Client: The target is peroxynitrite isomerase: MPIEIDPTMHPQCAPLAWMLGSWAGAGVVGYPSIESRHFGQEVDVTHDGRPFLVWTSRAWLLDADGNKEKAAAVETGFWRPQEDGKEVELLLAHPTGIVEMYVGEMSPAKVELQTDGVMRSPHAKEYSAAHRLYGYVGGNMMWVMDMAATGHPLQSHVSAELKRV

My starting minibinder is: GRFRLFLGGKLVIEVESDNADEYRKLLHSLIKLAIDVADEGDEAAVKKVRPAVSDIKEMTVKKIAEEGVSENSRAEIV

Predicted starting complex, target first:
Amino acid sequence: MPIEIDPTMHPQCAPLAWMLGSWAGAGVVGYPSIESRHFGQEVDVTHDGRPFLVWTSRAWLLDADGNKEKAAAVETGFWRPQEDGKEVELLLAHPTGIVEMYVGEMSPAKVELQTDGVMRSPHAKEYSAAHRLYGYVGGNMMWVMDMAATGHPLQSHVSAELKRV
Amino acid sequence: GRFRLFLGGKLVIEVESDNADEYRKLLHSLIKLAIDVADEGDEAAVKKVRPAVSDIKEMTVKKIAEEGVSENSRAEIV
Repeated sequence: MPIEIDPTMHPQCAPLAWMLGSWAGAGVVGYPSIESRHFGQEVDVTHDGRPFLVWTSRAWLLDADGNKEKAAAVETGFWRPQEDGKEVELLLAHPTGIVEMYVGEMSPAKVELQTDGVMRSPHAKEYSAAHRLYGYVGGNMMWVMDMAATGHPLQSHVSAELKRV
Repeated sequence: GRFRLFLGGKLVIEVESDNADEYRKLLHSLIKLAIDVADEGDEAAVKKVRPAVSDIKEMTVKKIAEEGVSENSRAEIV
């Protein structure tokens, strides 16, 4: 499917144009402190013509039949592509009491990010750093996340494939 | 779970595992690979994929199977 550029989107967002729209799919989540599970995920990426994108993501743990079993992660925030067309920031808030500032770089069909800062509620679980990679692969959004949390160093946490809906 | 990666329409990696932790770690590595090769030409993509196939060969990997021709690299979770 060819990428169709929304003429009302800010030109600064052009390197992330492939992200616009609604996405749904599945992935696997796990960590030394939690059991590995399949999850479903839905993502909406929107804009209002200014130089940022709005990101909303909801996820659910899946049972053996692929049905939603239990609500899981929610995150919302903003992608901030920079004027140089190369650097990007991602601001995320999580209901688990975490706020993150990611910095990184955009390349054709790929965005690589690492946390520049993490703010944590005194009631949130220990969480210090993360790395994320997003890619546009065969018309799908694929992504992975490594995480340093709960006394463990940076290591694999999430991977997923989302199809445009 | 099952994951497949195609380069130039050919199935080059297929993995399947009933062990959830094993599959999670393997899928993570393979999705990273799929992203890294997605915008590269066939020759460059093969150079990246060939070592990855060797590295995962000792795990629960099904043999690579050839499928019909397609235009671009793609991947899928099955």

Consultant: The structures and outcomes here are all computed, not measured, and come from assessing modelled interfaces.

Client: Would V61L make the binder better?

Consultant: Probably yes, by a large predicted margin. Neither valine nor leucine holds a steady target contact at this helix 2 position, so the effect seems indirect. Binder Phe3 and Leu5 gain packing against target Glu161 and Val137, while binder Asp36 loses its salt bridge to target Lys110. This mutant becomes the parent sequence.

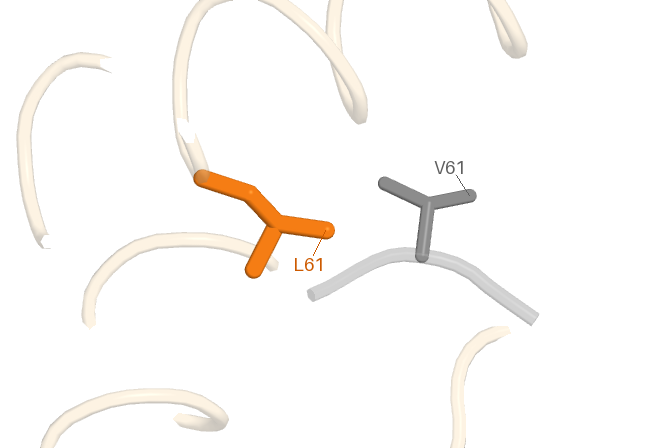
V61L, with no target residue near enough to draw; close-ups show old side chains gray, new ones orange and target residues blue. Here and below, any dashes link polar atoms that lie close in one sampled model; the text counts only contacts that most of the models share.

Client: Does combining Y23D, I31E and A34R reduce affinity?

Consultant: Yes, predicted affinity falls sharply, and no reliable binding arrangement emerges. In the parent's helix 1, Tyr23 rests on target Val28 and His38, Ile31 nestles against target Met142 and Val144, and Ala34 grazes target Val137. Putting charges on this largely nonpolar surface is plausibly costly, though the substitutions can't be separated.

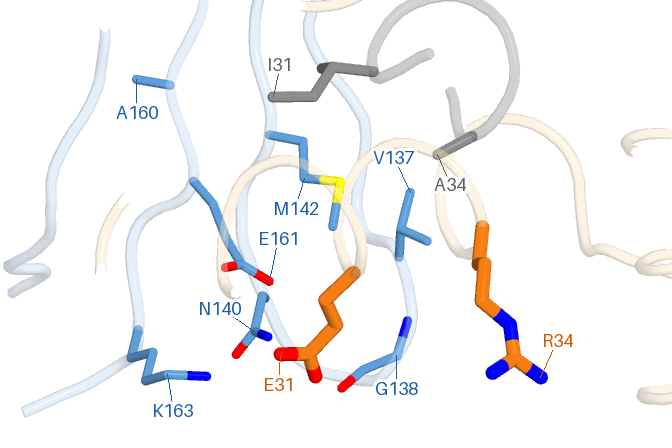
I31E and A34R overlaid on the parent's pose, near target Val137, Met142 and Glu161.

Client: Can I order Y23R, D36E and R50M together without worrying about losing binding?

Consultant: Yes, binding is predicted to improve. The binder shifts, and Met50 in helix 2 lies against target Val137 and Met142, where arginine had no lasting contact. A flexible nonpolar side chain suits that patch, though the credit belongs to the combination. Binder Arg23 gives up tyrosine's packing, Glu36 holds no contact, and Asp39 reaches target Ala109 and Lys110. This is the new parent sequence.

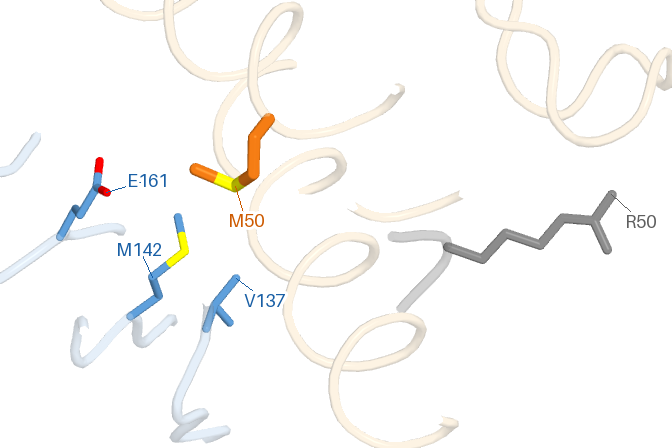
R50M, with the old binder overlaid on the new pose, beside target Val137, Met142 and Glu161.

Client: Would A38K, D39I and I64V improve it?

Consultant: Probably not; the prediction is far worse. Binder Lys38 still touches target Val137, but brings a charge to it. Ile39 lacks aspartate's hydrogen bonds to target Ser107 and Ala109 and its salt bridge to Lys110. The shorter Val64 leaves target Ser36 and Arg37 for Ala64. Any of these could contribute.

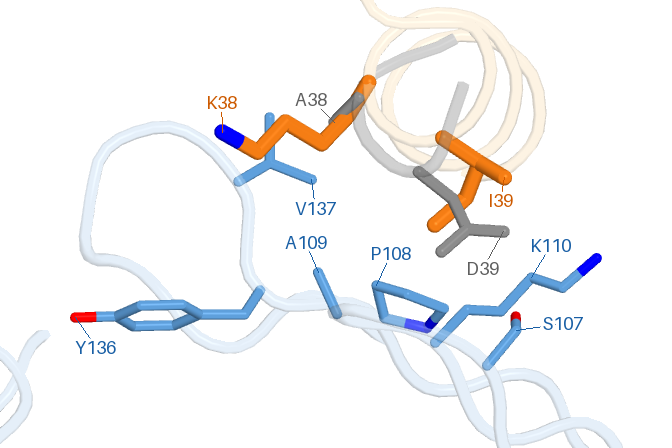
D39I and A38K near target Ser107, Ala109, Lys110 and Val137.

Client: Do S73D, R74D and E76F reduce affinity?

Consultant: No, predicted affinity stays about level. In the binder's tail, Asp73 loses serine's hydrogen bond to target Glu35, while Asp74 gains a salt bridge to target Lys125. Phe76 moves into a hydrophobic pocket around target Val29, Phe39 and Ala73, which binder Ile77 vacates. These trades may cancel, and the parent sequence stays.

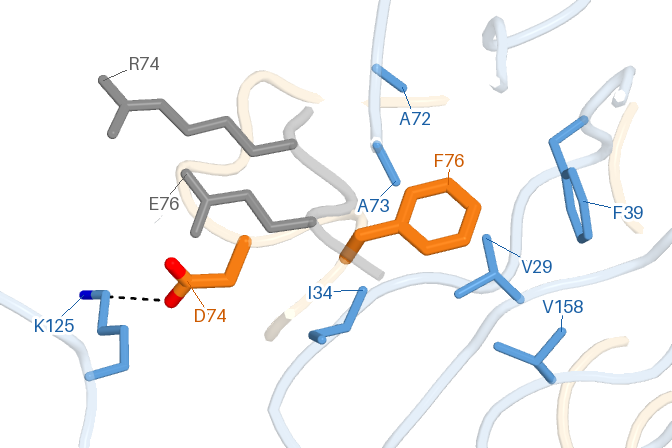
E76F and R74D with target Val29, Phe39, Ala73 and Lys125.

Client: Can I safely order L27A, D39Q and V78M?

Consultant: No, a large drop in binding is expected. Binder Ala27 loses leucine's packing on target Val28. Gln39 hydrogen-bonds to the target backbone but forms no salt bridge. At the tail's tip, Val78 fits against target His94, Ile98, Tyr127 and Met145, whereas the longer methionine only brushes its surroundings. Lost nonpolar packing is a plausible cause.

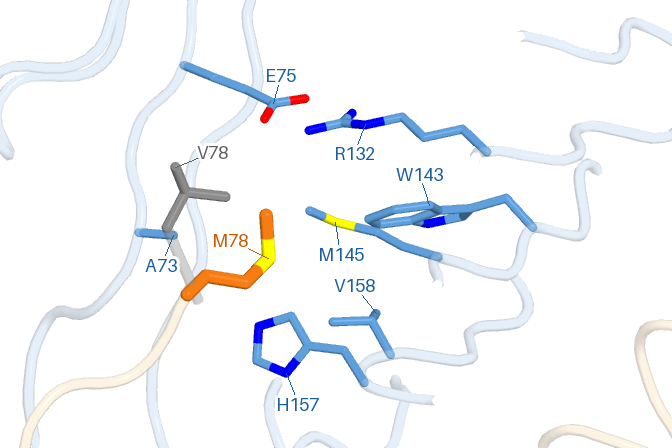
V78M near target Arg132, Met145 and His157.

Client: Would S70P make it better?

Consultant: Probably not; the prediction looks unchanged. This binder loop residue trades a backbone hydrogen bond to target Glu35 for packing against it. Proline has no backbone NH to donate, but the bond appears dispensable.

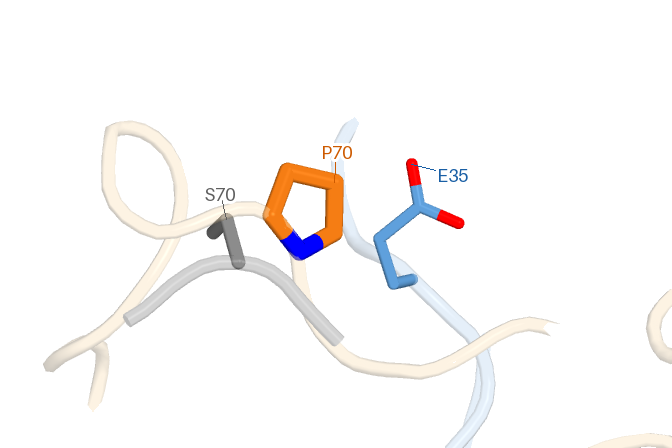
S70P beside target Glu35.

Client: Does I77L reduce affinity?

Consultant: No, modelled affinity is much the same. Leucine keeps isoleucine's contacts with target Val29, Phe39, Ala73 and His157, and adds a backbone hydrogen bond with target Ala72. The pocket seems to accept either aliphatic shape. The parent sequence keeps Ile77.

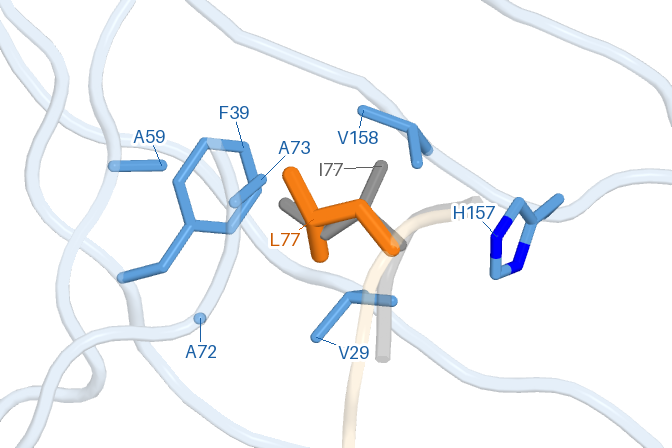
I77L among target Val29, Phe39, Ala72, Ala73 and His157.

Client: Can I order D39E without losing binding?

Consultant: Yes, predicted binding holds steady. At this end of helix 1, glutamate loses contact with target Ala109 but keeps the Ser107 hydrogen bond and Lys110 salt bridge. The extra length seems tolerated, without benefit.

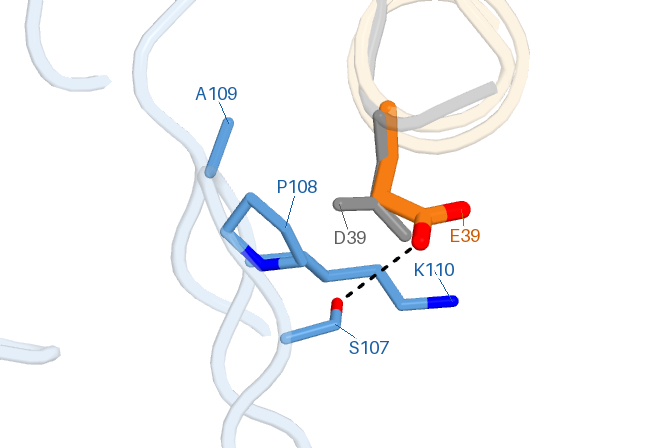
D39E beside target Ser107, Ala109 and Lys110.

Client: Would I31R be an improvement?

Consultant: Probably not; it looks far worse, with no dependable docking predicted. Binder Ile31 sits against Met142, Val144 and Ser159 on the target's strands, where a long, charged arginine probably can't be accommodated. This substitution stands alone, and suggests that I31E also contributed to the earlier loss.

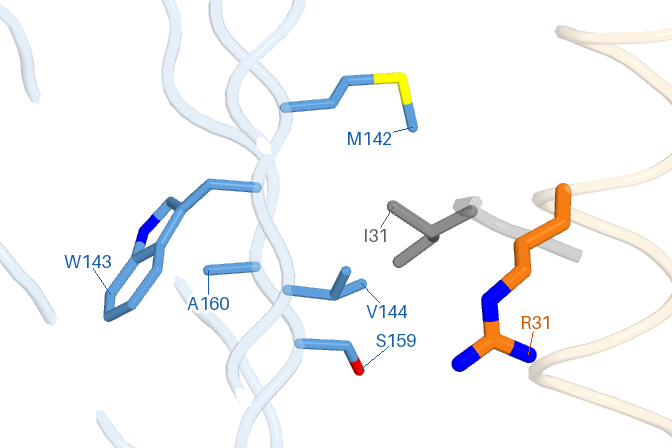
I31R overlaid on the parent's pose, by target Met142, Val144 and Ser159.

Client: Do L61M, A65G and E76R reduce affinity?

Consultant: Yes, the prediction is lower. Binder Met61 touches target His38, as leucine does in the current parent. Gly65 loses a faint contact with target Ala64, and Arg76 loses glutamate's packing on target Thr96. Glycine may loosen helix 2, and the tail sheds backbone hydrogen bonds, but no single cause is established.

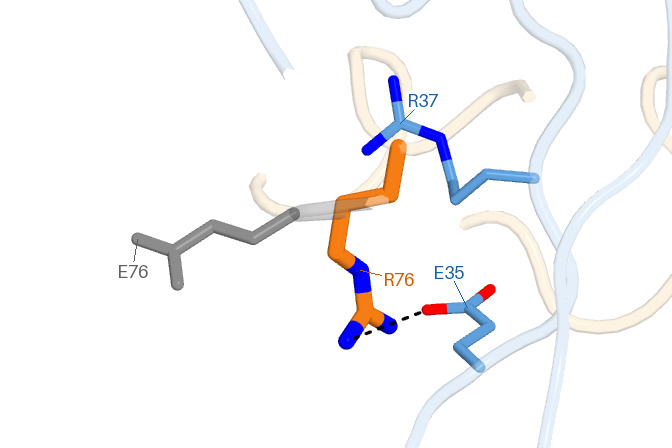
E76R, with the old binder overlaid on the new pose, near target Glu35 and Arg37.

Client: Is A75S safe to order?

Consultant: Yes, binding is expected to hold. Binder Ala75 rests on target Leu61, while serine only skims it, along with Ile34 and Ala72. That small contact apparently matters little.

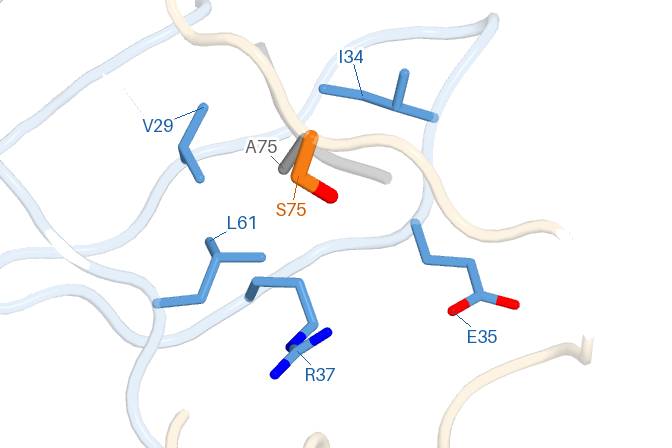
A75S near target Ile34 and Leu61.

Client: Would R24H, L27Y and I77Y make it better?

Consultant: Probably not; the modelled result is worse. Binder His24 trades arginine's hydrogen bonds with target Ser156 for bonds to Val28 and Ser159. Tyr27 keeps its packing on target Val28 and adds a hydrogen bond to Glu161. Tyr77, however, leaves the pocket at target Val29 and Phe39, perhaps being too bulky. The new bonds apparently don't compensate.

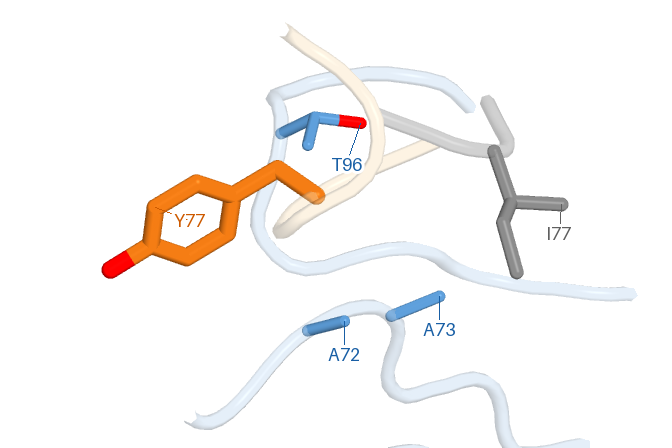
I77Y, with the old binder overlaid on the new pose, near target Ala72, Ala73 and Thr96.

Client: Do D21M, D39N and I77L reduce affinity?

Consultant: No, computed affinity is about the same. Binder Met21 grazes target Ser36 just as aspartate does, and Leu77 again fills its pocket. Asn39 keeps the hydrogen bond to target Ala109 but loses the Ser107 bond and Lys110 salt bridge. That charge therefore seems optional, and its removal is unlikely to explain the large drops in the D39I and D39Q mutants.

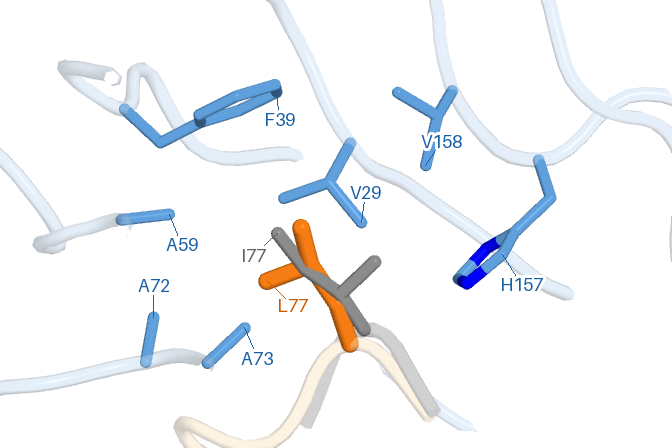
I77L with target Val29, Phe39, Ala72 and Ala73.

Client: Can I order R24E, H28N and L61Y without worry?

Consultant: No, predicted binding drops steeply. In the parent, His28 lies against target Val144 and Met145 and hydrogen-bonds to Asp146 and the Val158 backbone, while Arg24 bonds to target Ser156. Neither Glu24 nor Asn28 keeps a stable contact. The binder shifts, putting its Tyr61 on target Leu133 and Val144 instead of His38. Helix 1 may have lost the polar anchors that position it.

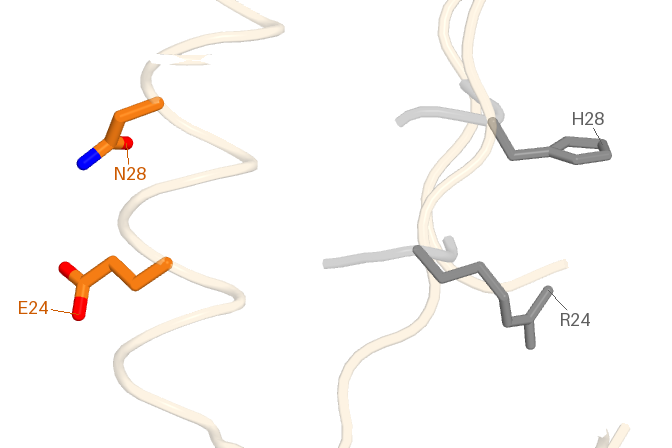
H28N and R24E, with the old binder overlaid on the new pose and no target residue near enough to draw.

Client: Would R24L, L27V and S73R improve the binder?

Consultant: Probably not; this mutant is predicted to be much worse. Binder Leu24 still touches target Val28 but has no side-chain donor for Ser156, and the shorter Val27 scarcely reaches Val28. Arg73 hydrogen-bonds to the target backbone at Pro32 and Ile34, replacing serine's bond to Glu35. The helix 1 losses are plausible culprits, though neither is isolated.

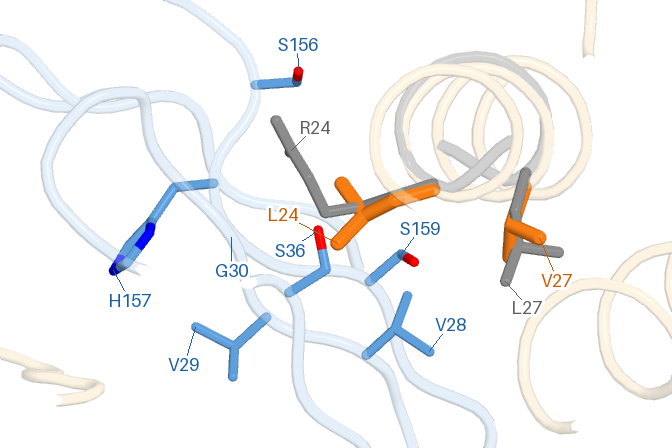
R24L and L27V near target Val28, Ser36, Ser156 and Ser159.

Client: Which design is best overall?

Consultant: The one carrying V61L, Y23R, D36E and R50M. Its modelled interface is confident, and it is predicted to be far better than the start: GRFRLFLGGKLVIEVESDNADERRKLLHSLIKLAIEVADEGDEAAVKKVMPAVSDIKEMTLKKIAEEGVSENSRAEIV

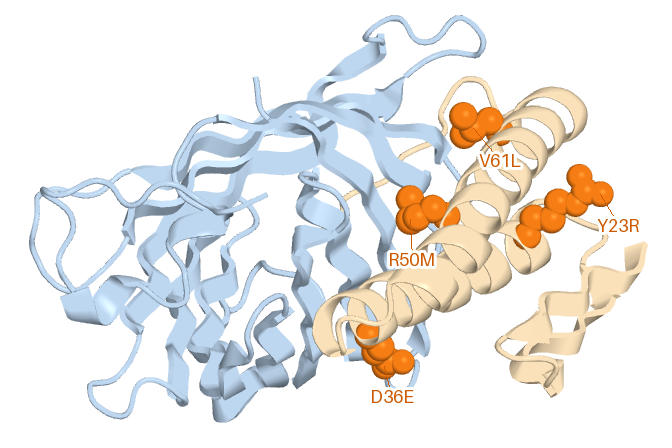
The final complex, with the target pale blue, the binder pale orange and side chains that differ from the start as orange spheres.

Client: What does this target want from a binder?

Consultant: The predictions favor a helix laid across the target's strands, with nonpolar Leu27, Ile31 and Ile35 covering target Val28, Met142, Val144 and Leu133. Binder Arg24 and His28 add hydrogen bonds to target Ser156 and Asp146. Position 39, by target Lys110, accepts aspartate, glutamate or asparagine.

In helix 2, they favor Leu61 over valine, and Met50 on target Val137 and Met142, though methionine's contribution is never isolated. In the tail, they favor isoleucine or leucine at 77 for the target's Val29 and Phe39 pocket, and compact Val78 against target Ile98 and Tyr127. Binder positions 70 and 75 look more forgiving.

The clearest thing to avoid is a charge at binder position 31. Replacing Arg24 or His28, shrinking Leu27, and putting larger side chains at 77 or 78 also look risky, though that evidence comes only from combined substitutions.